Designing a nanobody against a resolvase domain

The target is the N-terminal domain of a Lachnospiraceae resolvase: MEQKIFRMNNEQQVEGKETRVPKGQGVIFIKTRMSDNKIHDLVSEMKAVAEETNVDVVDVIVDEFASHDIDRDDISRLSEWMENSRVGIIFVKSITDITDDDEDLEKFIERAMYFDMIIVDFTNHVIIAPYVPEGDVE

The starting binder is a nanobody, numbered sequentially along its chain: QVQLVESGGGLVQPGGSLRLSCAASRSIDGSTVVGWYRQAPGKERESVASHFSDRFIFYADSVKGRFTISRDNAKNTVYLQMNSLKPEDTAVYYCTTFNLNTRRESWGQGTQVTVSS

Structure prediction before any mutation:
Amino acid sequence: MEQKIFRMNNEQQVEGKETRVPKGQGVIFIKTRMSDNKIHDLVSEMKAVAEETNVDVVDVIVDEFASHDIDRDDISRLSEWMENSRVGIIFVKSITDITDDDEDLEKFIERAMYFDMIIVDFTNHVIIAPYVPEGDVE
Amino acid sequence: QVQLVESGGGLVQPGGSLRLSCAASRSIDGSTVVGWYRQAPGKERESVASHFSDRFIFYADSVKGRFTISRDNAKNTVYLQMNSLKPEDTAVYYCTTFNLNTRRESWGQGTQVTVSS
Repeated sequence: MEQKIFRMNNEQQVEGKETRVPKGQGVIFIKTRMSDNKIHDLVSEMKAVAEETNVDVVDVIVDEFASHDIDRDDISRLSEWMENSRVGIIFVKSITDITDDDEDLEKFIERAMYFDMIIVDFTNHVIIAPYVPEGDVE
Repeated sequence: QVQLVESGGGLVQPGGSLRLSCAASRSIDGSTVVGWYRQAPGKERESVASHFSDRFIFYADSVKGRFTISRDNAKNTVYLQMNSLKPEDTAVYYCTTFNLNTRRESWGQGTQVTVSS
């Protein structure tokens, strides 16, 4: 796996005015069945990365349940942060922790890009960000 | 907008070393992800190494243990130390930045690395 920046072109942009999400604030989302000590260590490491990149972590969502349903409470909590423009960066243990359904995951990522989110995947070393074509800086 | 200029490429024998440098026209800070990509003729561009933070550094499997990415924010410079070079490492190497706050990506013009007897 490689760390890279994927950009998705979101053609349904917010009308007329660039509404800027808070870029210095982020949320951590982890789906795991690890022990409490291992969860603490992982969260501490993710917070250290956030600090080194000037991101204030405002919520830590730890989903310890078996369900991968896209509508589950922990995803709804994450979506509320994203959709109300209250954070600009989502740190995940793995993007596939969001859901194990490929179509629902693609829709989640498209929606995240619509809200100008950056997603940082710690397991796969992937950064997903909204696409800005190089020739469109007018 | 950040302009990036790579240097340090060249012709080297297998087993040799090169150090690539990338000078940025503006300050790079902790919110700036830096990386190196390469593209061989007829192949797609691939990520070689990326530095998100000192705790979050990526290397492609093909270069692990041989290449080291580093950065000096005070000098606005990104480095790629390339050791134990192989003919398969022959490519144009591009320096990249991505700023987490502005969402802007910058690419350098590239520097040629050729590993040949």

All structures and binding effects described here are computed predictions, not measurements.

What happens with tyrosine in place of the binder's Val33 and isoleucine in place of Leu100? Val33, in CDR1, touches target Ile127; Leu100, in CDR3, lies against target Thr53 and Ile118.

Prediction: Binding is stronger in the model, and this candidate becomes the working design. Tyr33 reaches target Gln3 and Ile5 as well as Ile127, while Ile100 keeps Ile118. The broader ring may help by covering more surface.

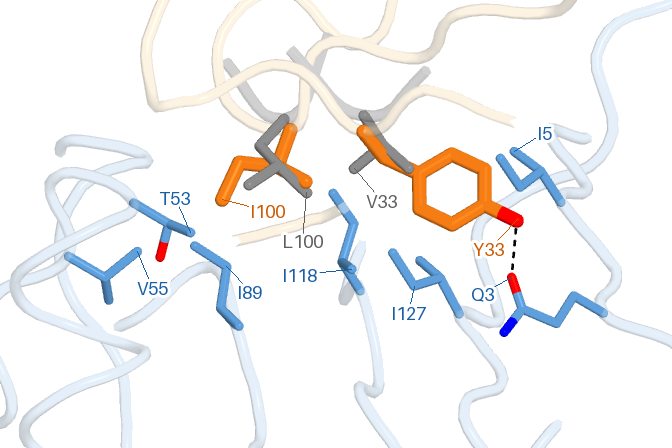
Tyr33 and Ile100 near target Ile118 and Ile127, with old side chains gray, new ones orange and target residues blue. Each close-up shows one of several predicted models, with close polar atoms joined by dashes; a bond that most other predictions lack is treated as absent in the text.

What about histidine in place of Tyr33 and alanine in place of Ile100, the binder residues covering target Ile127 and Ile118?

Prediction: A large predicted loss follows. The binder shifts, His33 finds no steady partner, and Ala100 only grazes target Ile89 and Ile118. Smaller side chains probably leave this hydrophobic surface poorly covered.

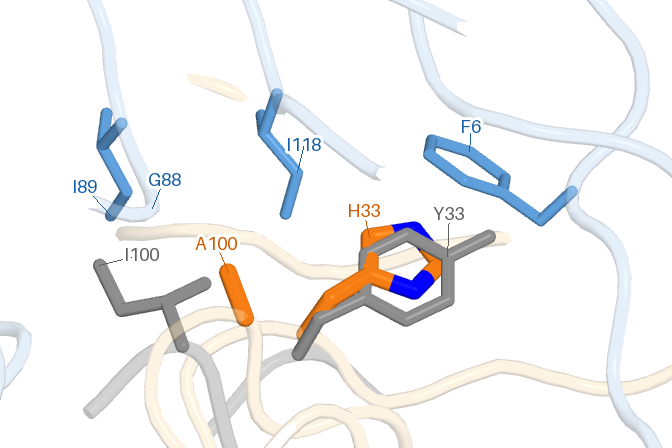
His33 and Ala100, with target Ile89 and Ile118.

How does the binder fare with asparagine in place of Phe58 and serine in place of Phe98? Phe58, in CDR2, contacts target Gln3 and His125; Phe98, in CDR3, contacts target Ile5, Ile118 and Ala129.

Prediction: The modelled interaction gets much weaker. In a shifted pose, Asn58 hydrogen-bonds to the backbone of target His125 and Ser98 meets target Phe6, apparently too little to replace two aromatic rings.

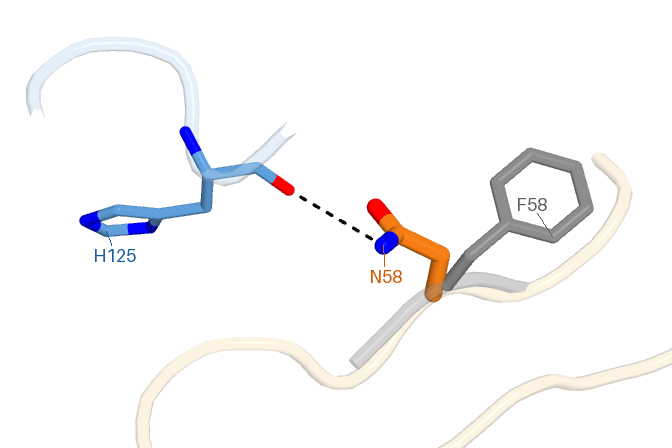
Asn58 in place of Phe58, with target His125.

What follows from leucine in place of both Phe52 and Glu105? The binder's Phe52, in CDR2, rests on target Val49, Thr53, Val120 and Ile127; Glu105, in CDR3, has no steady contact.

Prediction: The pair is predicted to stabilize the complex and joins the working design. The binder resettles, Leu52 trades target Ile127 for Ile89, and Leu105 meets target Pro130 and Tyr131. Binder Tyr33 now reaches target Ile118 and Ala129. Either leucine could be improving the nonpolar fit.

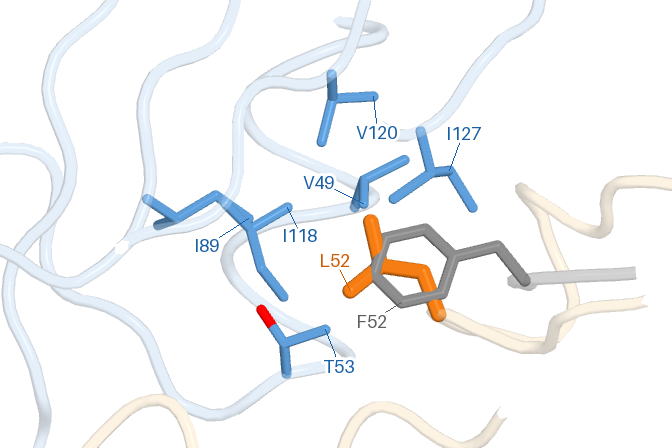
Leu52 in place of Phe52, among target Val49, Thr53, Ile89 and Val120.

What if the binder has isoleucine in place of Ser31 and valine in place of Ile100? Ser31, in CDR1, hydrogen-bonds to the backbone of target Thr53. Ile100 now nestles among target Thr53, Val55, Gly88, Ile89 and Ile118.

Prediction: This candidate is far less likely to bind, by the model. Ile31 makes no steady contact, and Val100 touches only target Gly24, Gly88 and Ile89. Valine may be too short for the site, though the changes cannot be judged separately.

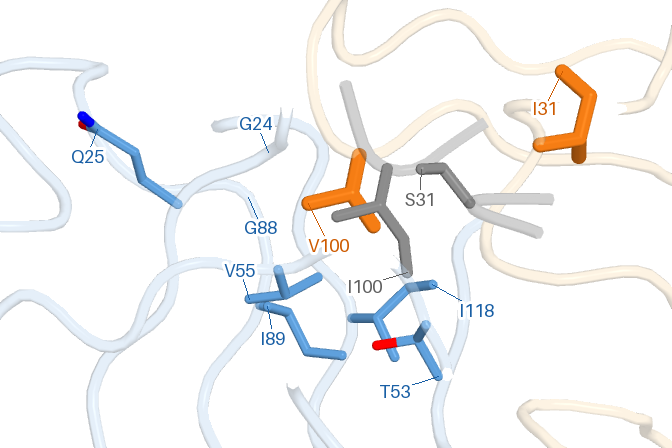
Ile31 and Val100, with target Thr53, Gly88 and Ile89.

What does tyrosine do in place of both Ser53 and Phe58 in the binder's CDR2? Ser53 hydrogen-bonds to target Glu52, and Phe58 now leans on target Val126.

Prediction: Predicted binding is much weaker. The pose moves, Tyr53 only brushes target Glu52, and Tyr58 has no lasting contact. A bulky ring may not fit where serine sits against the target's helix.

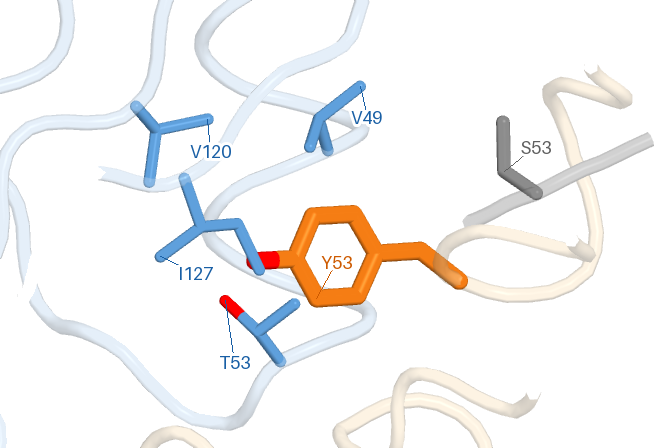
Tyr53 in place of Ser53, with target Val49, Thr53 and Val120.

How about valine in place of Ser31 and lysine in place of Arg103? Binder Ser31 bonds to the backbone of target Thr53, while Arg103, in CDR3, hydrogen-bonds to the backbones of target Ser85, Val87 and Phe115.

Prediction: The result is a predicted loss. Val31 lacks a steady partner, and Lys103 keeps the bonds to Val87 and Phe115 but misses Ser85. Lysine preserves the charge, but its single amino group probably spans fewer backbone oxygens than arginine's broad tip.

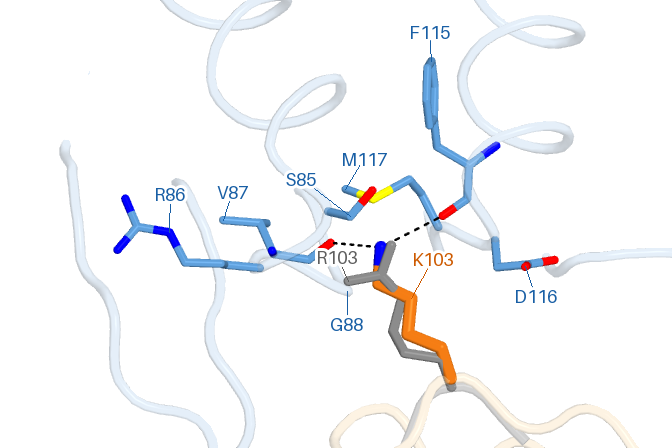
Lys103 in place of Arg103, with target Ser85, Val87 and Phe115.

What comes of lysine in place of Ser31 and aspartate in place of Asn101? These binder residues hydrogen-bond to the backbones of target Thr53 and Gly24, respectively.

Prediction: The changes are predicted to destabilize the complex greatly. Lys31 bonds to the backbones of target Thr53 and Asn54, but the pose shifts and Asp101 holds nothing steadily. A negative charge may be unwelcome near the target's acidic Asp116 region, though the contacts do not establish that.

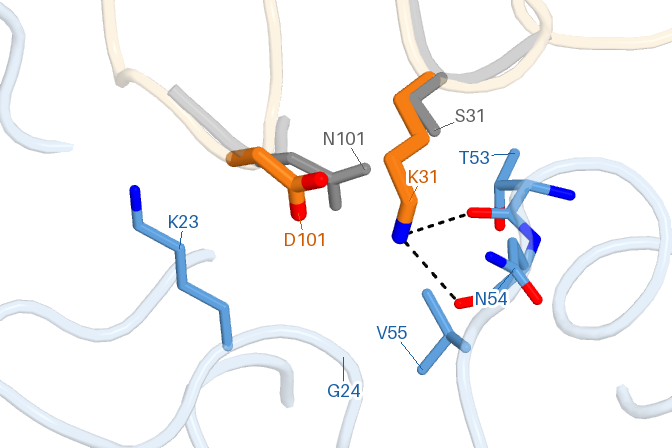
Lys31 and Asp101, with target Gly24, Thr53 and Asn54.

And alanine in place of Ser53, with tyrosine in place of Leu105? The binder's serine bonds to target Glu52, and its leucine covers target Pro130 and Tyr131.

Prediction: The modelled interaction gets weaker. Ala53 touches target Val49 and Glu52 but has no hydroxyl to bond with, and Tyr105 meets target Met8 instead as the binder shifts. Either lost interaction could matter.

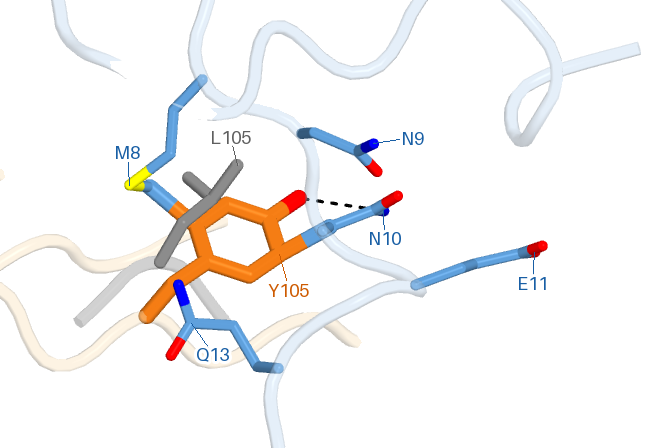
Tyr105 in place of Leu105, near target Met8.

What is the effect of tyrosine in place of Asp54 and glycine in place of Phe56, both in the binder's CDR2? Asp54 bonds through its backbone to target Glu52. Phe56 sits among target Val49, Val120, Phe122, His125 and Ile127.

Prediction: Binding is much weaker in the model, and the binder adopts a different pose. Tyr54 scarcely reaches target Glu52, and Gly56 has no steady contact. Removing the ring likely takes away a hydrophobic anchor.

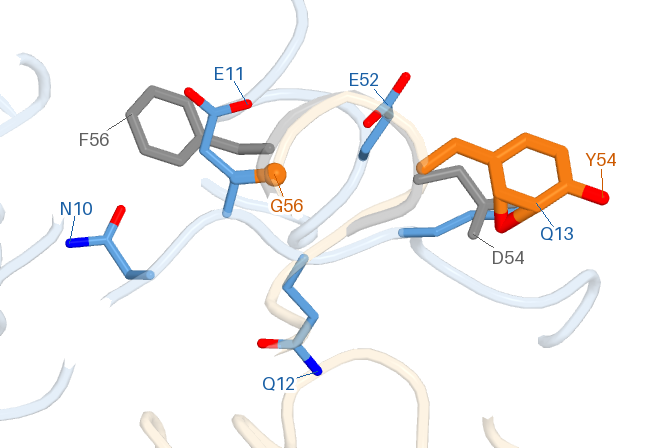
Tyr54 and Gly56, with target Gln12, Gln13 and Glu52.

What happens with tryptophan in place of Ser53 and leucine in place of Arg103? Binder Ser53 bonds to target Glu52, and Arg103 to the backbones of target Ser85, Val87 and Phe115.

Prediction: The candidate is much less likely to bind, by the model. It cannot be placed reliably, so its contacts are unknown. Losing two sets of polar interactions is a plausible cause.

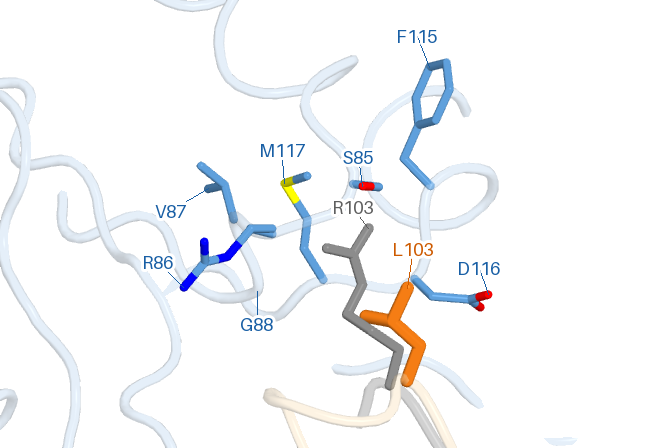
Leu103 overlaid on Arg103, with target Ser85, Val87 and Phe115.

What about asparagine in place of both Ser31 and Asp54? The binder's Ser31 bonds to the backbone of target Thr53, and Asp54 uses its own backbone to hold target Glu52.

Prediction: Predicted binding is about the same, and the working design stays as it is. Asn31 rests on target Asn54, while the binder's Asn54 keeps the backbone bond. Neither serine's hydrogen bond nor aspartate's charge seems essential.

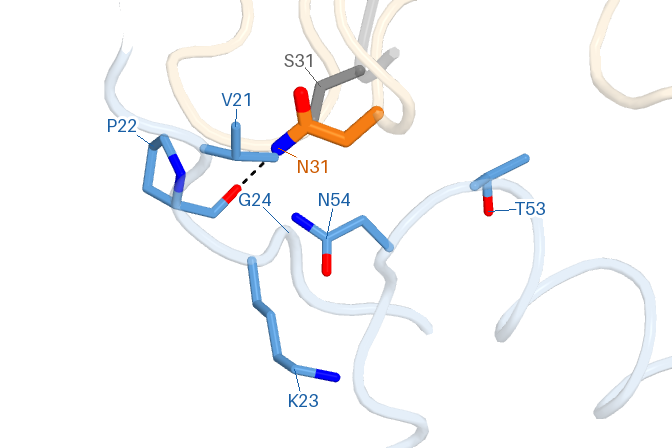
Asn31 in place of Ser31, near target Thr53 and Asn54.

How does the binder respond to asparagine in place of Tyr33 and methionine in place of Ser53? Tyr33 covers target Ile118, Ile127 and Ala129; Ser53 bonds to target Glu52.

Prediction: There is a steep predicted loss. Asn33 hardly touches target Ile127. In a shifted pose, Met53 lies on target Thr53, Val120 and Ile127, while binder Leu52 loses target Val49, Ile89 and Val120. Methionine may be competing for leucine's site.

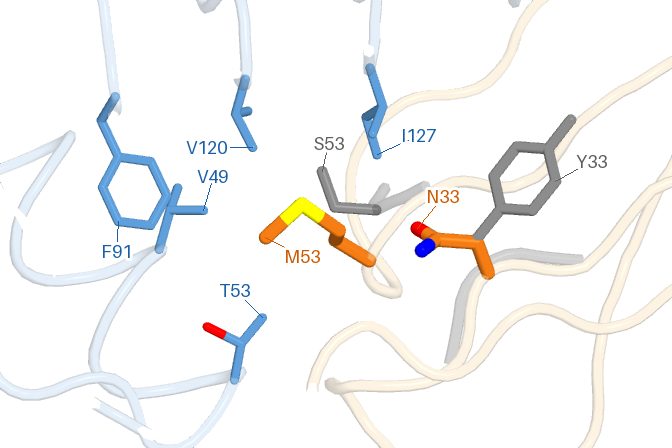
Asn33 and Met53, with target Thr53, Val120 and Ile127.

What follows from leucine in place of Ile57 and threonine in place of Arg103? Binder Ile57, in CDR2, makes a backbone hydrogen bond to target His125, while Arg103 bonds to target backbone around Val87 and Phe115.

Prediction: The modelled interaction gets far weaker. The binder moves, leaving Leu57 only glancing contact with target His125, and Thr103 with target Arg20, Lys23 and Ile118. Threonine is probably too short to reach arginine's partners.

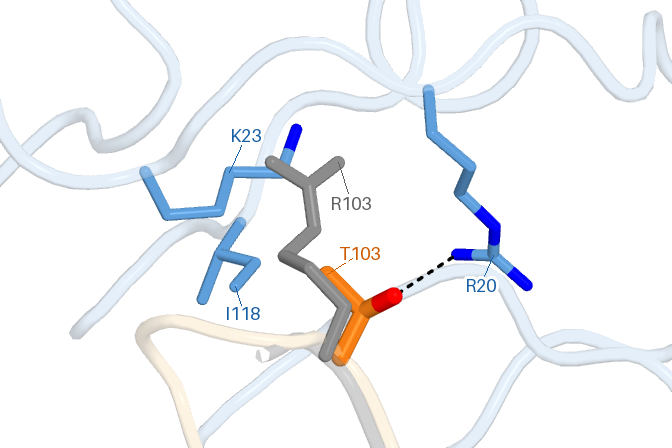
Thr103 in place of Arg103, with target Arg20, Lys23 and Ile118.

What if the binder's CDR2 has tyrosine in place of Arg55 and tryptophan in place of Phe58? Arg55 lies along target Ala48 and Val49 and forms a salt bridge with target Glu52; Phe58 touches target Val126.

Prediction: This pair is predicted to destabilize the complex. Tyr55 contacts target Val49, Phe122 and His125 and makes hydrogen bonds, but cannot form the salt bridge. Trp58 only skims target His125 and Ile127, and binder Leu52 loses much of its packing. The new contacts apparently fail to compensate.

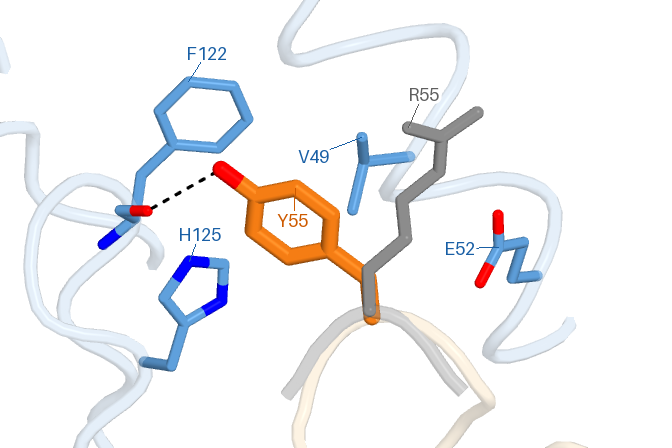
Tyr55 in place of Arg55, with target Val49, Glu52, Phe122 and His125.

What comes of lysine in place of Gly30 and glycine in place of Asn101? Binder Gly30, in CDR1, grazes target Glu52 and Thr53; Asn101 bonds to the backbone of target Gly24.

Prediction: A predicted gain makes this candidate the working design. Lys30 rests on target Asn54, and Gly101 only brushes target Pro22, Lys23 and Gly24, so asparagine's bond appears dispensable. Glycine may ease the loop's turn, but the contacts do not clearly explain the gain.

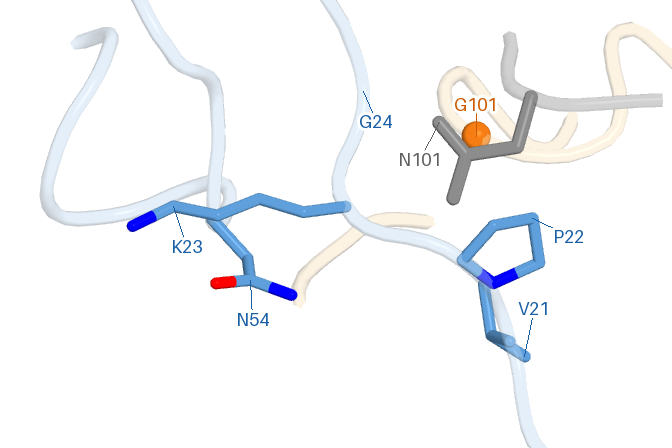
Gly101 in place of Asn101, near target Pro22, Lys23 and Gly24.

How about methionine in place of Leu52 and leucine in place of Phe98? Binder Leu52 sits among target Val49, Thr53, Ile89 and Val120; Phe98 now spans target Asp116, Met117, Ile118 and Pro130.

Prediction: Predicted binding is weaker. As the pose shifts, Met52 gains target Ile127 but gives up Val49 and Ile89, and Leu98 scarcely meets target Ile127 and Ala129. Both remain hydrophobic, so shape probably matters too.

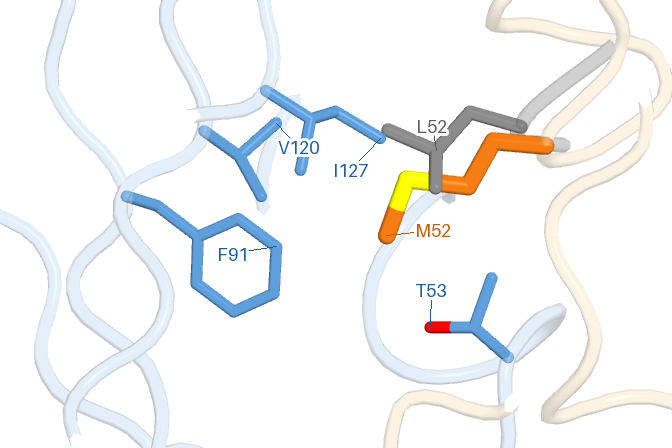
Met52 in place of Leu52, with target Thr53, Val120 and Ile127.

What does asparagine do in place of both Arg26 and Thr96? These binder residues, in CDR1 and CDR3, have no steady target contact.

Prediction: The modelled interaction is essentially unchanged, and neither change is kept. Asn26 remains free and Asn96 just grazes target Pro130, as expected for peripheral positions.

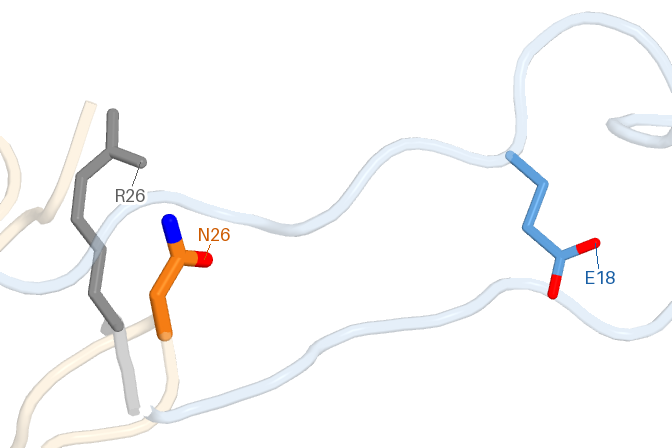
Asn26 in place of Arg26, with target Glu18.

The best design carries Lys30, Tyr33, Leu52, Ile100, Gly101 and Leu105. It has a confidently modelled interface and much stronger predicted binding than the start: QVQLVESGGGLVQPGGSLRLSCAASRSIDKSTYVGWYRQAPGKERESVASHLSDRFIFYADSVKGRFTISRDNAKNTVYLQMNSLKPEDTAVYYCTTFNIGTRRLSWGQGTQVTVSS

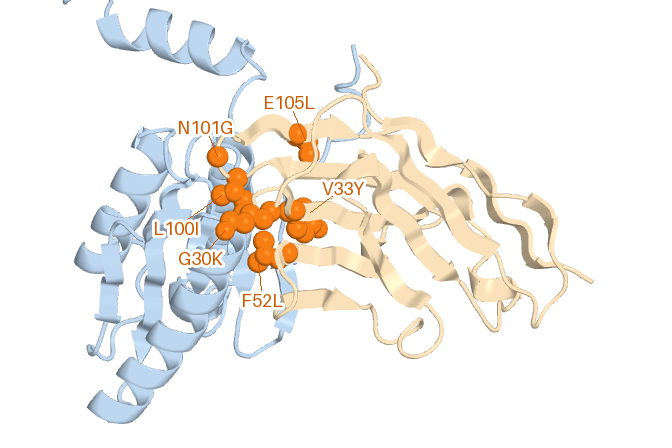
The final complex, with target pale blue, binder pale orange and side chains that differ from the start as orange spheres.

What does this target want from a binder? Since the changes come in pairs, individual roles remain inferences. The predictions favor hydrophobic cover for target Val49, Ile89, Ile118, Val120 and Ile127, supplied by aromatic rings at binder positions 33, 56 and 98, leucine at 52 and isoleucine at 100. Binder Phe58 on target Val126 and Leu105 on target Pro130 and Tyr131 extend that cover.

Around it, they favor binder Ser53 and Arg55 to hold target Glu52, and the long reach of Arg103 to bond with target backbone. Lys30 and Gly101 work well together. They disfavor shrinking the hydrophobic anchors, placing bulk at binder position 53, and replacing Phe58 or Arg103. Losing candidates often pull binder Leu52 away from target Val49, so that contact is worth preserving.